Shaping a minibinder against an ABM domain protein

The binder covers a largely hydrophobic surface of an ABM domain-containing protein from Pseudonocardiaceae, where helices and loops flank exposed strand residues. It is 76 residues long and rests its second helix along this surface, with a loop and its third helix alongside. Structures and outcomes here are computed, not measured, and each mutation's effect is inferred from a modelled interface.

Target sequence: MTTTETGVFRVLLEIDIGDTPPSDFFAAWDRMAATAGRAPGILAQSLNAHTRETGRYFVVSEWDTPEDFRAFSAGEAHEELAKALKALGRTVSMTGMRQVRTSPPADPEERP

Starting binder sequence: SLAALFGFNISFAGEDFSEVGYFLLLIAEYVLERKIREARESGDEEYARELEELLREARSYIERFERAARERAAAQ

Each variant is compared with the baseline, the best design so far. Mutations are always in the binder.

What do F23W and K35F do to the starting design?

Prediction: They strongly destabilize the complex. Binder F23 fills a pocket of target L13, F25, A28, W29, M32 and V59, while binder K35 has no consistent contact. The variant cannot be placed reliably, perhaps because tryptophan overfills that pocket.

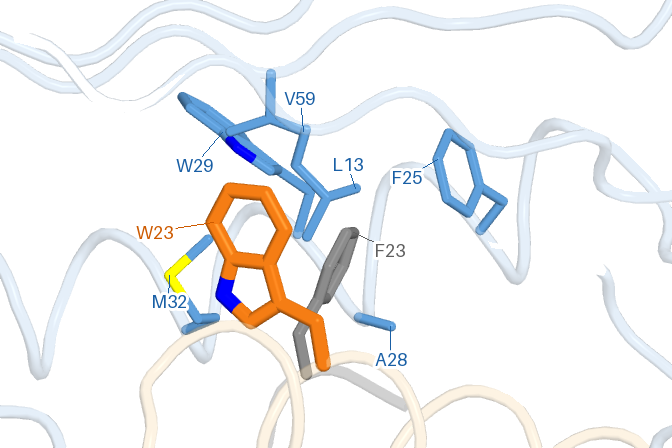
F23W is overlaid on the baseline pose near target F25, W29 and M32, with the old side chain gray, the new orange and target residues blue. Dashes in these pictures mark polar contacts in a single prediction; the description keeps to bonds found in a majority of the models.

How does L26G fare with L54F?

Prediction: Computed binding falls steeply, and no dependable pose emerges. Binder L26 lies against target A28, R31 and M32, whereas binder L54 is off the interface. Glycine would remove that packing and could loosen the second helix.

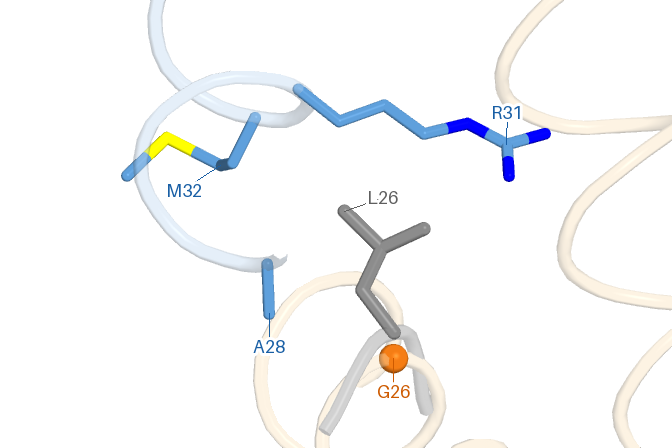
L26G is overlaid on the baseline pose beside target A28, R31 and M32.

What follows from L24Y and I27M?

Prediction: Predicted affinity decreases sharply. Binder L24 nestles among target L81, L85, L88 and V92, and binder I27 meets target F25 and A28. The variant's placement is uncertain, but this greasy stretch may favor the original branched aliphatic shapes.

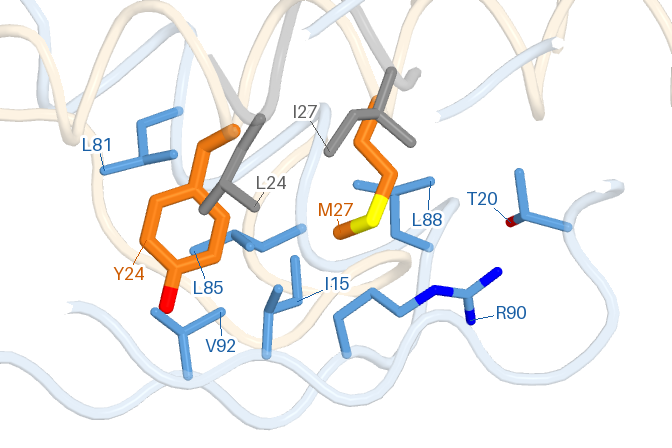
L24Y and I27M are overlaid on the baseline pose near target T20, L81, L85 and L88.

What happens with the loop mutations E15G and F17P?

Prediction: Predicted binding is improved, and both are carried forward. Binder E15 only grazes target M94 and G96, and glycine makes no lasting contact. Binder F17 brushes target L81, while proline rests against target K86. Some contacts elsewhere disappear, so a more favorable loop shape may be the explanation.

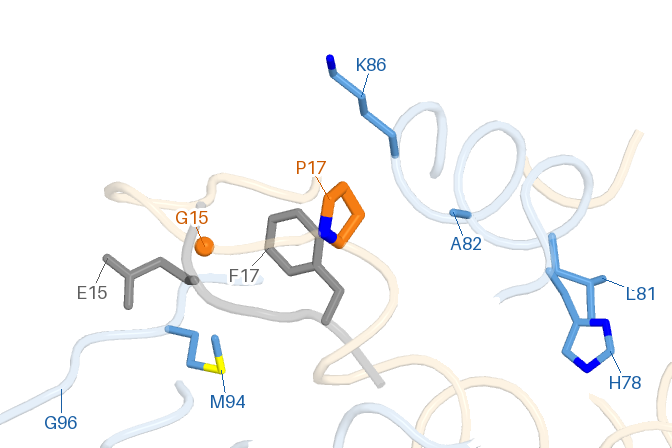
F17P and E15G are shown near target L81, K86, M94 and G96.

How does this baseline respond to F8H, I10W and I27Y?

Prediction: Computed binding goes down substantially. Histidine loses binder F8's packing on target G89 and R90 and its backbone hydrogen bond to G89. Tryptophan trades binder I10's partners, target L85, K86 and V92, for F69, M94 and T95. Tyrosine keeps target F25 and adds others, including a hydrogen bond to T20. These gains apparently cannot offset the loop's displacement.

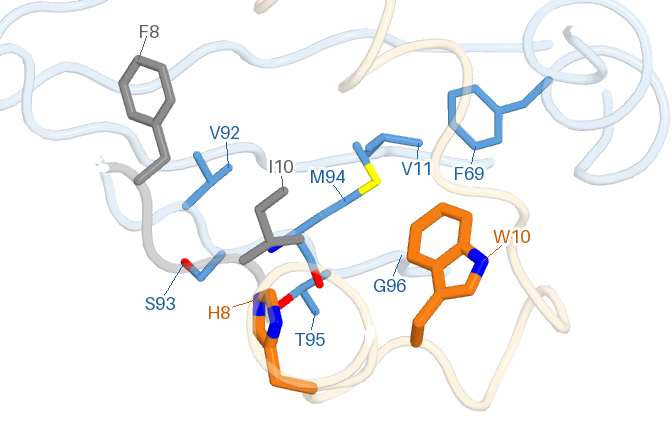
I10W and F8H are shown near target F69, V92 and M94, with the old binder overlaid on the new pose.

What about I10P with S11K?

Prediction: Predicted binding is reduced, and the binder shifts. Binder I10's packing on target L85, K86 and V92 vanishes, as does binder S11's backbone hydrogen bond to V92. Proline may bend the loop away from the target strand.

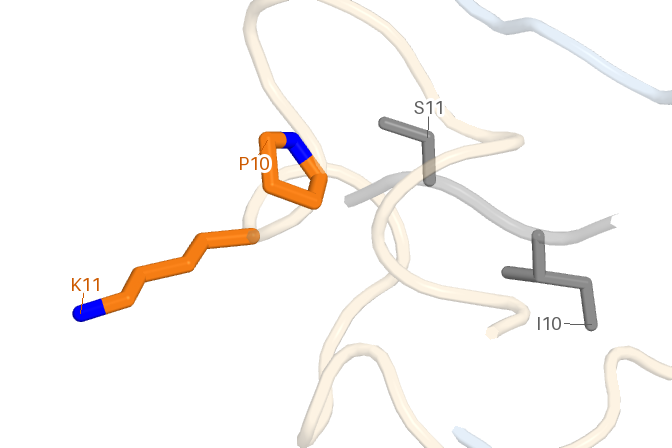
I10P and S11K are shown with the old binder overlaid on the new pose and no target residue near enough to draw.

Where do V20Y and Y30F lead?

Prediction: The pair is predicted to destabilize the complex severely, leaving no credible pose. Binder V20 touches target L13 and M94, and binder Y30 covers target D24, A27 and A28. Tyrosine may crowd position 20, although losing the hydroxyl at 30 could also matter.

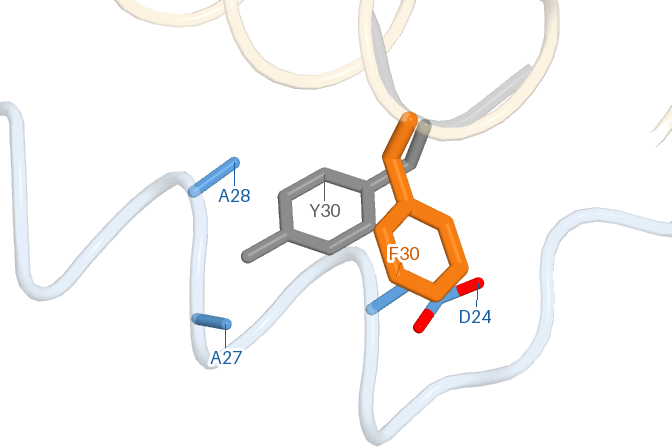
Y30F is overlaid on the baseline pose beside target D24, A27 and A28.

What is the effect of I62L and R72Q in the third helix?

Prediction: Predicted affinity decreases greatly. Binder position 62 skims target R31 with either residue. Binder R72 lightly touches target P40 and A71, and glutamine hydrogen-bonds to A71's backbone. The binder shifts and its F12 leaves target M94, but the local contacts do not explain so large a loss.

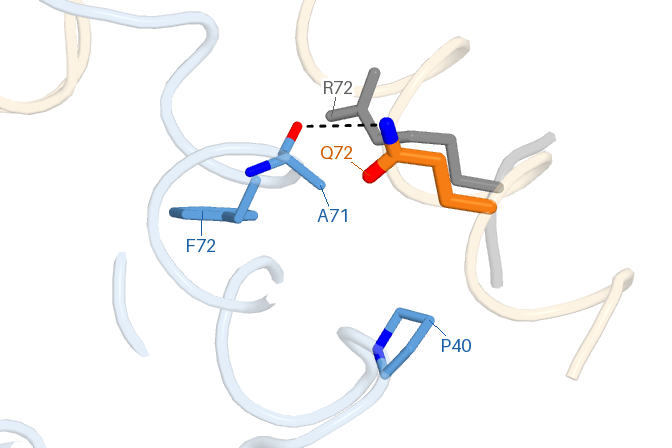
R72Q is shown near target P40, A71 and F72.

How do D16R, E19F and Y30Q act together?

Prediction: Computed binding goes up, and all three join the baseline. Binder D16 has no steady partner, but arginine hydrogen-bonds to the backbone of target A71 and A74, and its own backbone pairs with target E76. Binder E19 sits against target F69, S73 and M94; phenylalanine leaves F69, adds L13, M32 and F72, and forms a backbone bond with S73. Glutamine keeps tyrosine's partners. An aromatic ring plausibly suits this oily site better than a carboxylate, though the pose shifts and no mutation is tested alone.

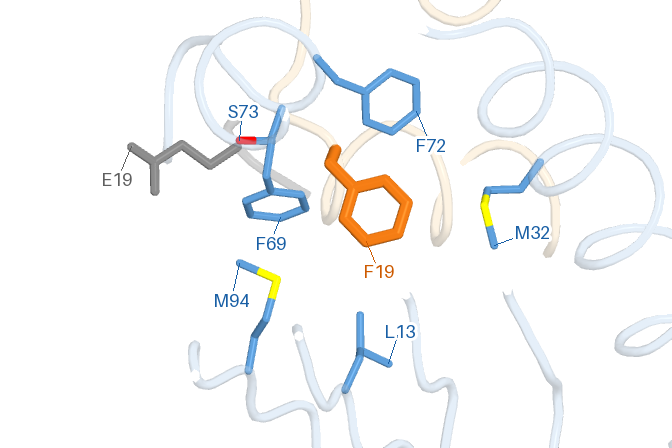
E19F is shown among target L13, M32, F72 and S73, with the old binder overlaid on the new pose.

What comes of L26K and Q30D?

Prediction: Predicted binding is drastically reduced, with no trustworthy pose. Lysine would replace binder L26's hydrophobic packing with a positive charge near target R31. Aspartate would put a negative charge where binder Q30 meets target D24. Either could repel.

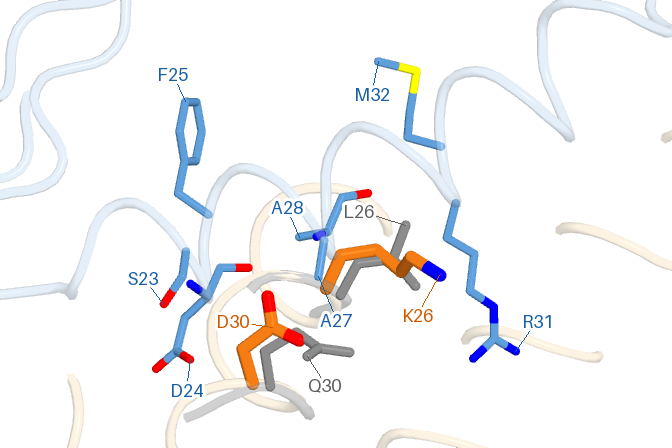
Q30D and L26K are overlaid on the baseline pose near target D24, A28, R31 and M32.

What do Y22W and Q30L change?

Prediction: Predicted affinity decreases. Tryptophan retains binder Y22's packing on target M32 and T35 and reaches F72, but loses the hydrogen bond to T35. Leucine keeps binder Q30's neighbors, including acidic target D24. Lost polar character at either position may be responsible.

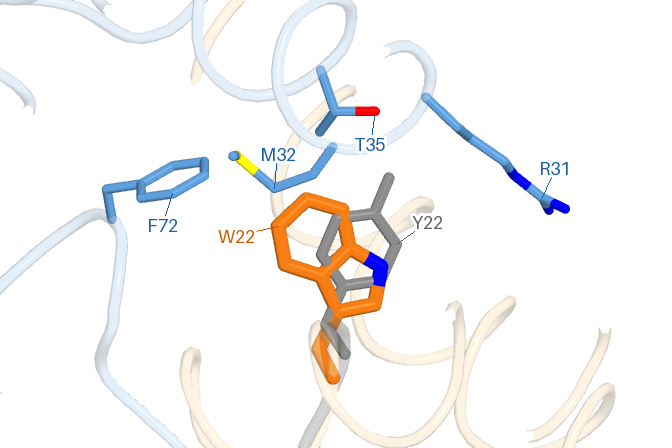
Y22W is shown beside target M32, T35 and F72.

How do E29K, R72L and A73V compare with the baseline?

Prediction: Predicted binding is essentially unchanged, so the baseline stays. Binder E29's salt bridge to target R31 becomes a pairing of like charges. Leucine loses binder R72's hydrogen bonds to the backbone of target A71 and F72 but packs against both and P40. Valine firms up binder A73's faint contact with target R38. Added packing may balance the polar losses.

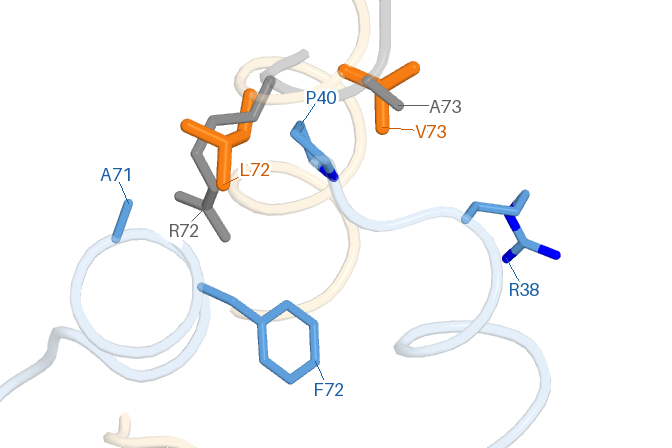
R72L and A73V are shown near target R38, P40, A71 and F72.

What results from L24Q and Q30M?

Prediction: Computed binding drops a long way. Binder L24 packs against target L81 and L85, whereas glutamine merely brushes A84 and L88. Methionine at 30 keeps target D24 and A27 but loses A28. A polar amide is probably a poor partner for the target's leucines.

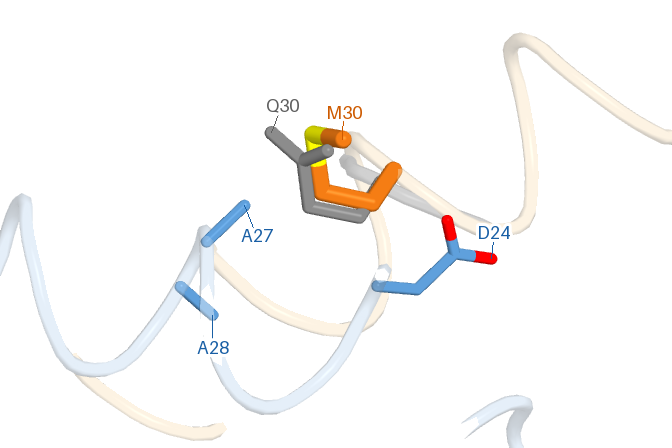
Q30M is shown beside target D24, A27 and A28.

What happens when G7V accompanies F23M?

Prediction: They markedly destabilize the modelled complex. Valine loses binder G7's slight contact with target A84, L85 and L88. Methionine retains only target F25 and M32 from binder F23's pocket, and the pose moves. Together with the tryptophan variant, this suggests a pocket shaped for phenylalanine.

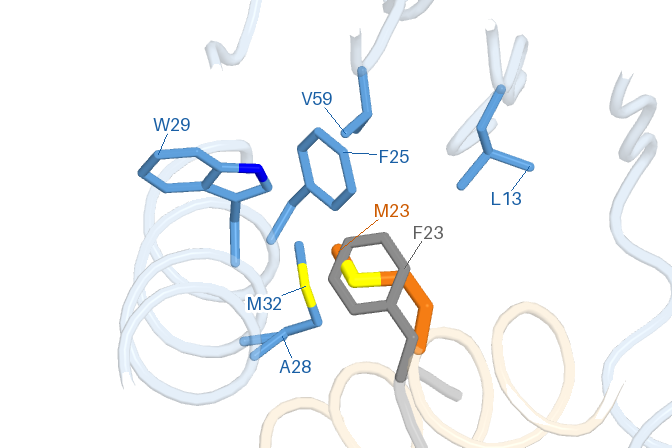
F23M is shown among target L13, F25, W29, M32 and V59.

How does V20L fare alongside G21E?

Prediction: Predicted affinity increases, and both enter the baseline. Leucine reaches target L13, where binder V20 touches M94. Binder G21 hardly meets target L81, but glutamate packs against L81 and H78 and hydrogen-bonds to H78's side chain and backbone. Replacing glycine may also steady the helix, and position 20 seems to accommodate leucine more readily than tyrosine.

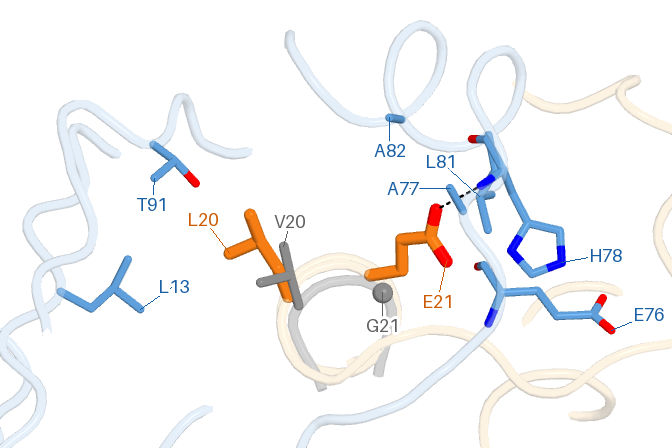
V20L and G21E are shown near target L13, H78 and L81.

What do F12L, E21L and E66R bring?

Prediction: Predicted binding is greatly reduced. Binder F12's packing on target H78 and L81 disappears. Leucine at 21 keeps L81 but cannot make glutamate's hydrogen bonds to H78. Binder E66's salt bridge with target R31 gives way to like charges. Any of these could contribute.

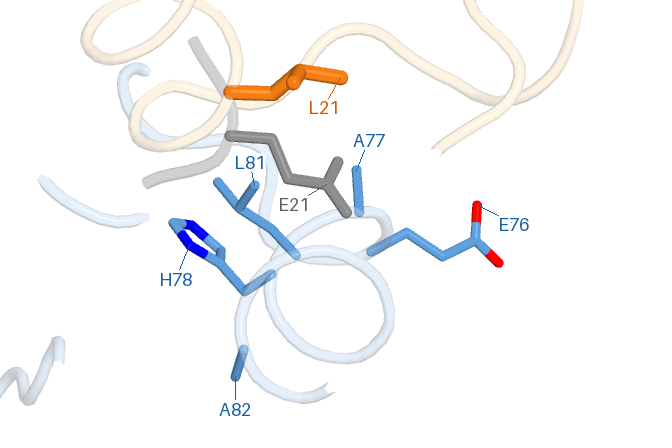
E21L is shown near target H78 and L81.

What is the effect of S11H and A69V?

Prediction: Computed binding stays about level, and neither is kept. Binder position 11 now lacks a steady contact with either residue. Binder A69 just reaches target T35, while valine packs against T35, A39 and F72. The extra contacts do not account for the flat result.

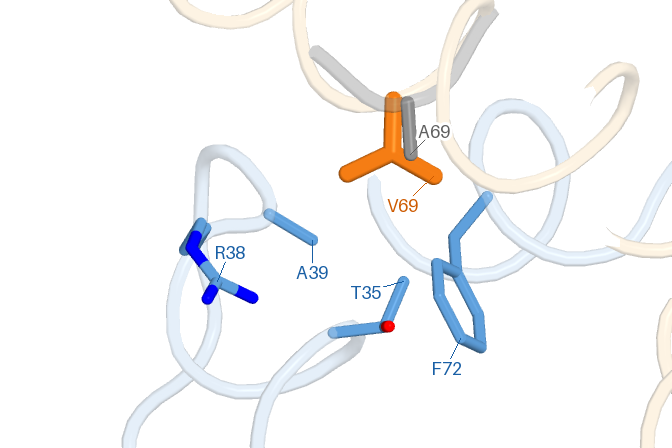
A69V is shown beside target T35, A39 and F72.

The best design overall carries E15G, D16R, F17P, E19F, V20L, G21E and Y30Q. Its interface is modelled with confidence, and its predicted binding is far better than the start's.

Final binder sequence: SLAALFGFNISFAGGRPSFLEYFLLLIAEQVLERKIREARESGDEEYARELEELLREARSYIERFERAARERAAAQ

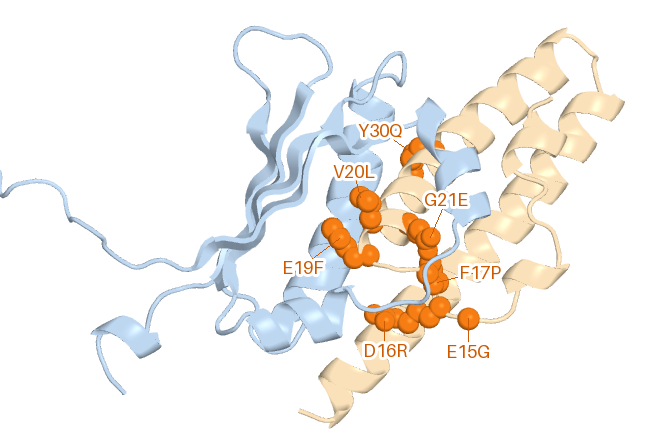
The final complex shows the target in pale blue, the binder in pale orange and side chains that differ from the start as orange spheres.

Because mutations come in groups, lessons about single positions remain inferences. The predictions favor a hydrophobic face on the binder's second helix: F23 in the pocket around target F25, W29 and M32, F19 against target M32 and F72, and aliphatic L20, L24, L26 and I27 around them.

At the rim, they favor well-placed polar groups: binder R16 reaching the target backbone around A74, E21 bonding to target H78, Y22 bonding to target T35, and neutral Q30 beside target D24. Binder E29 and E66 pair with target R31, although E29 appears more negotiable. In the loop, the predictions favor keeping binder F12 against target H78 and L81, along with G15 and P17.

They argue against resizing binder F23, placing tyrosine at 20, 24 or 27, putting glycine or lysine at 26 or glutamine at 24, and giving up the contacts with target H78.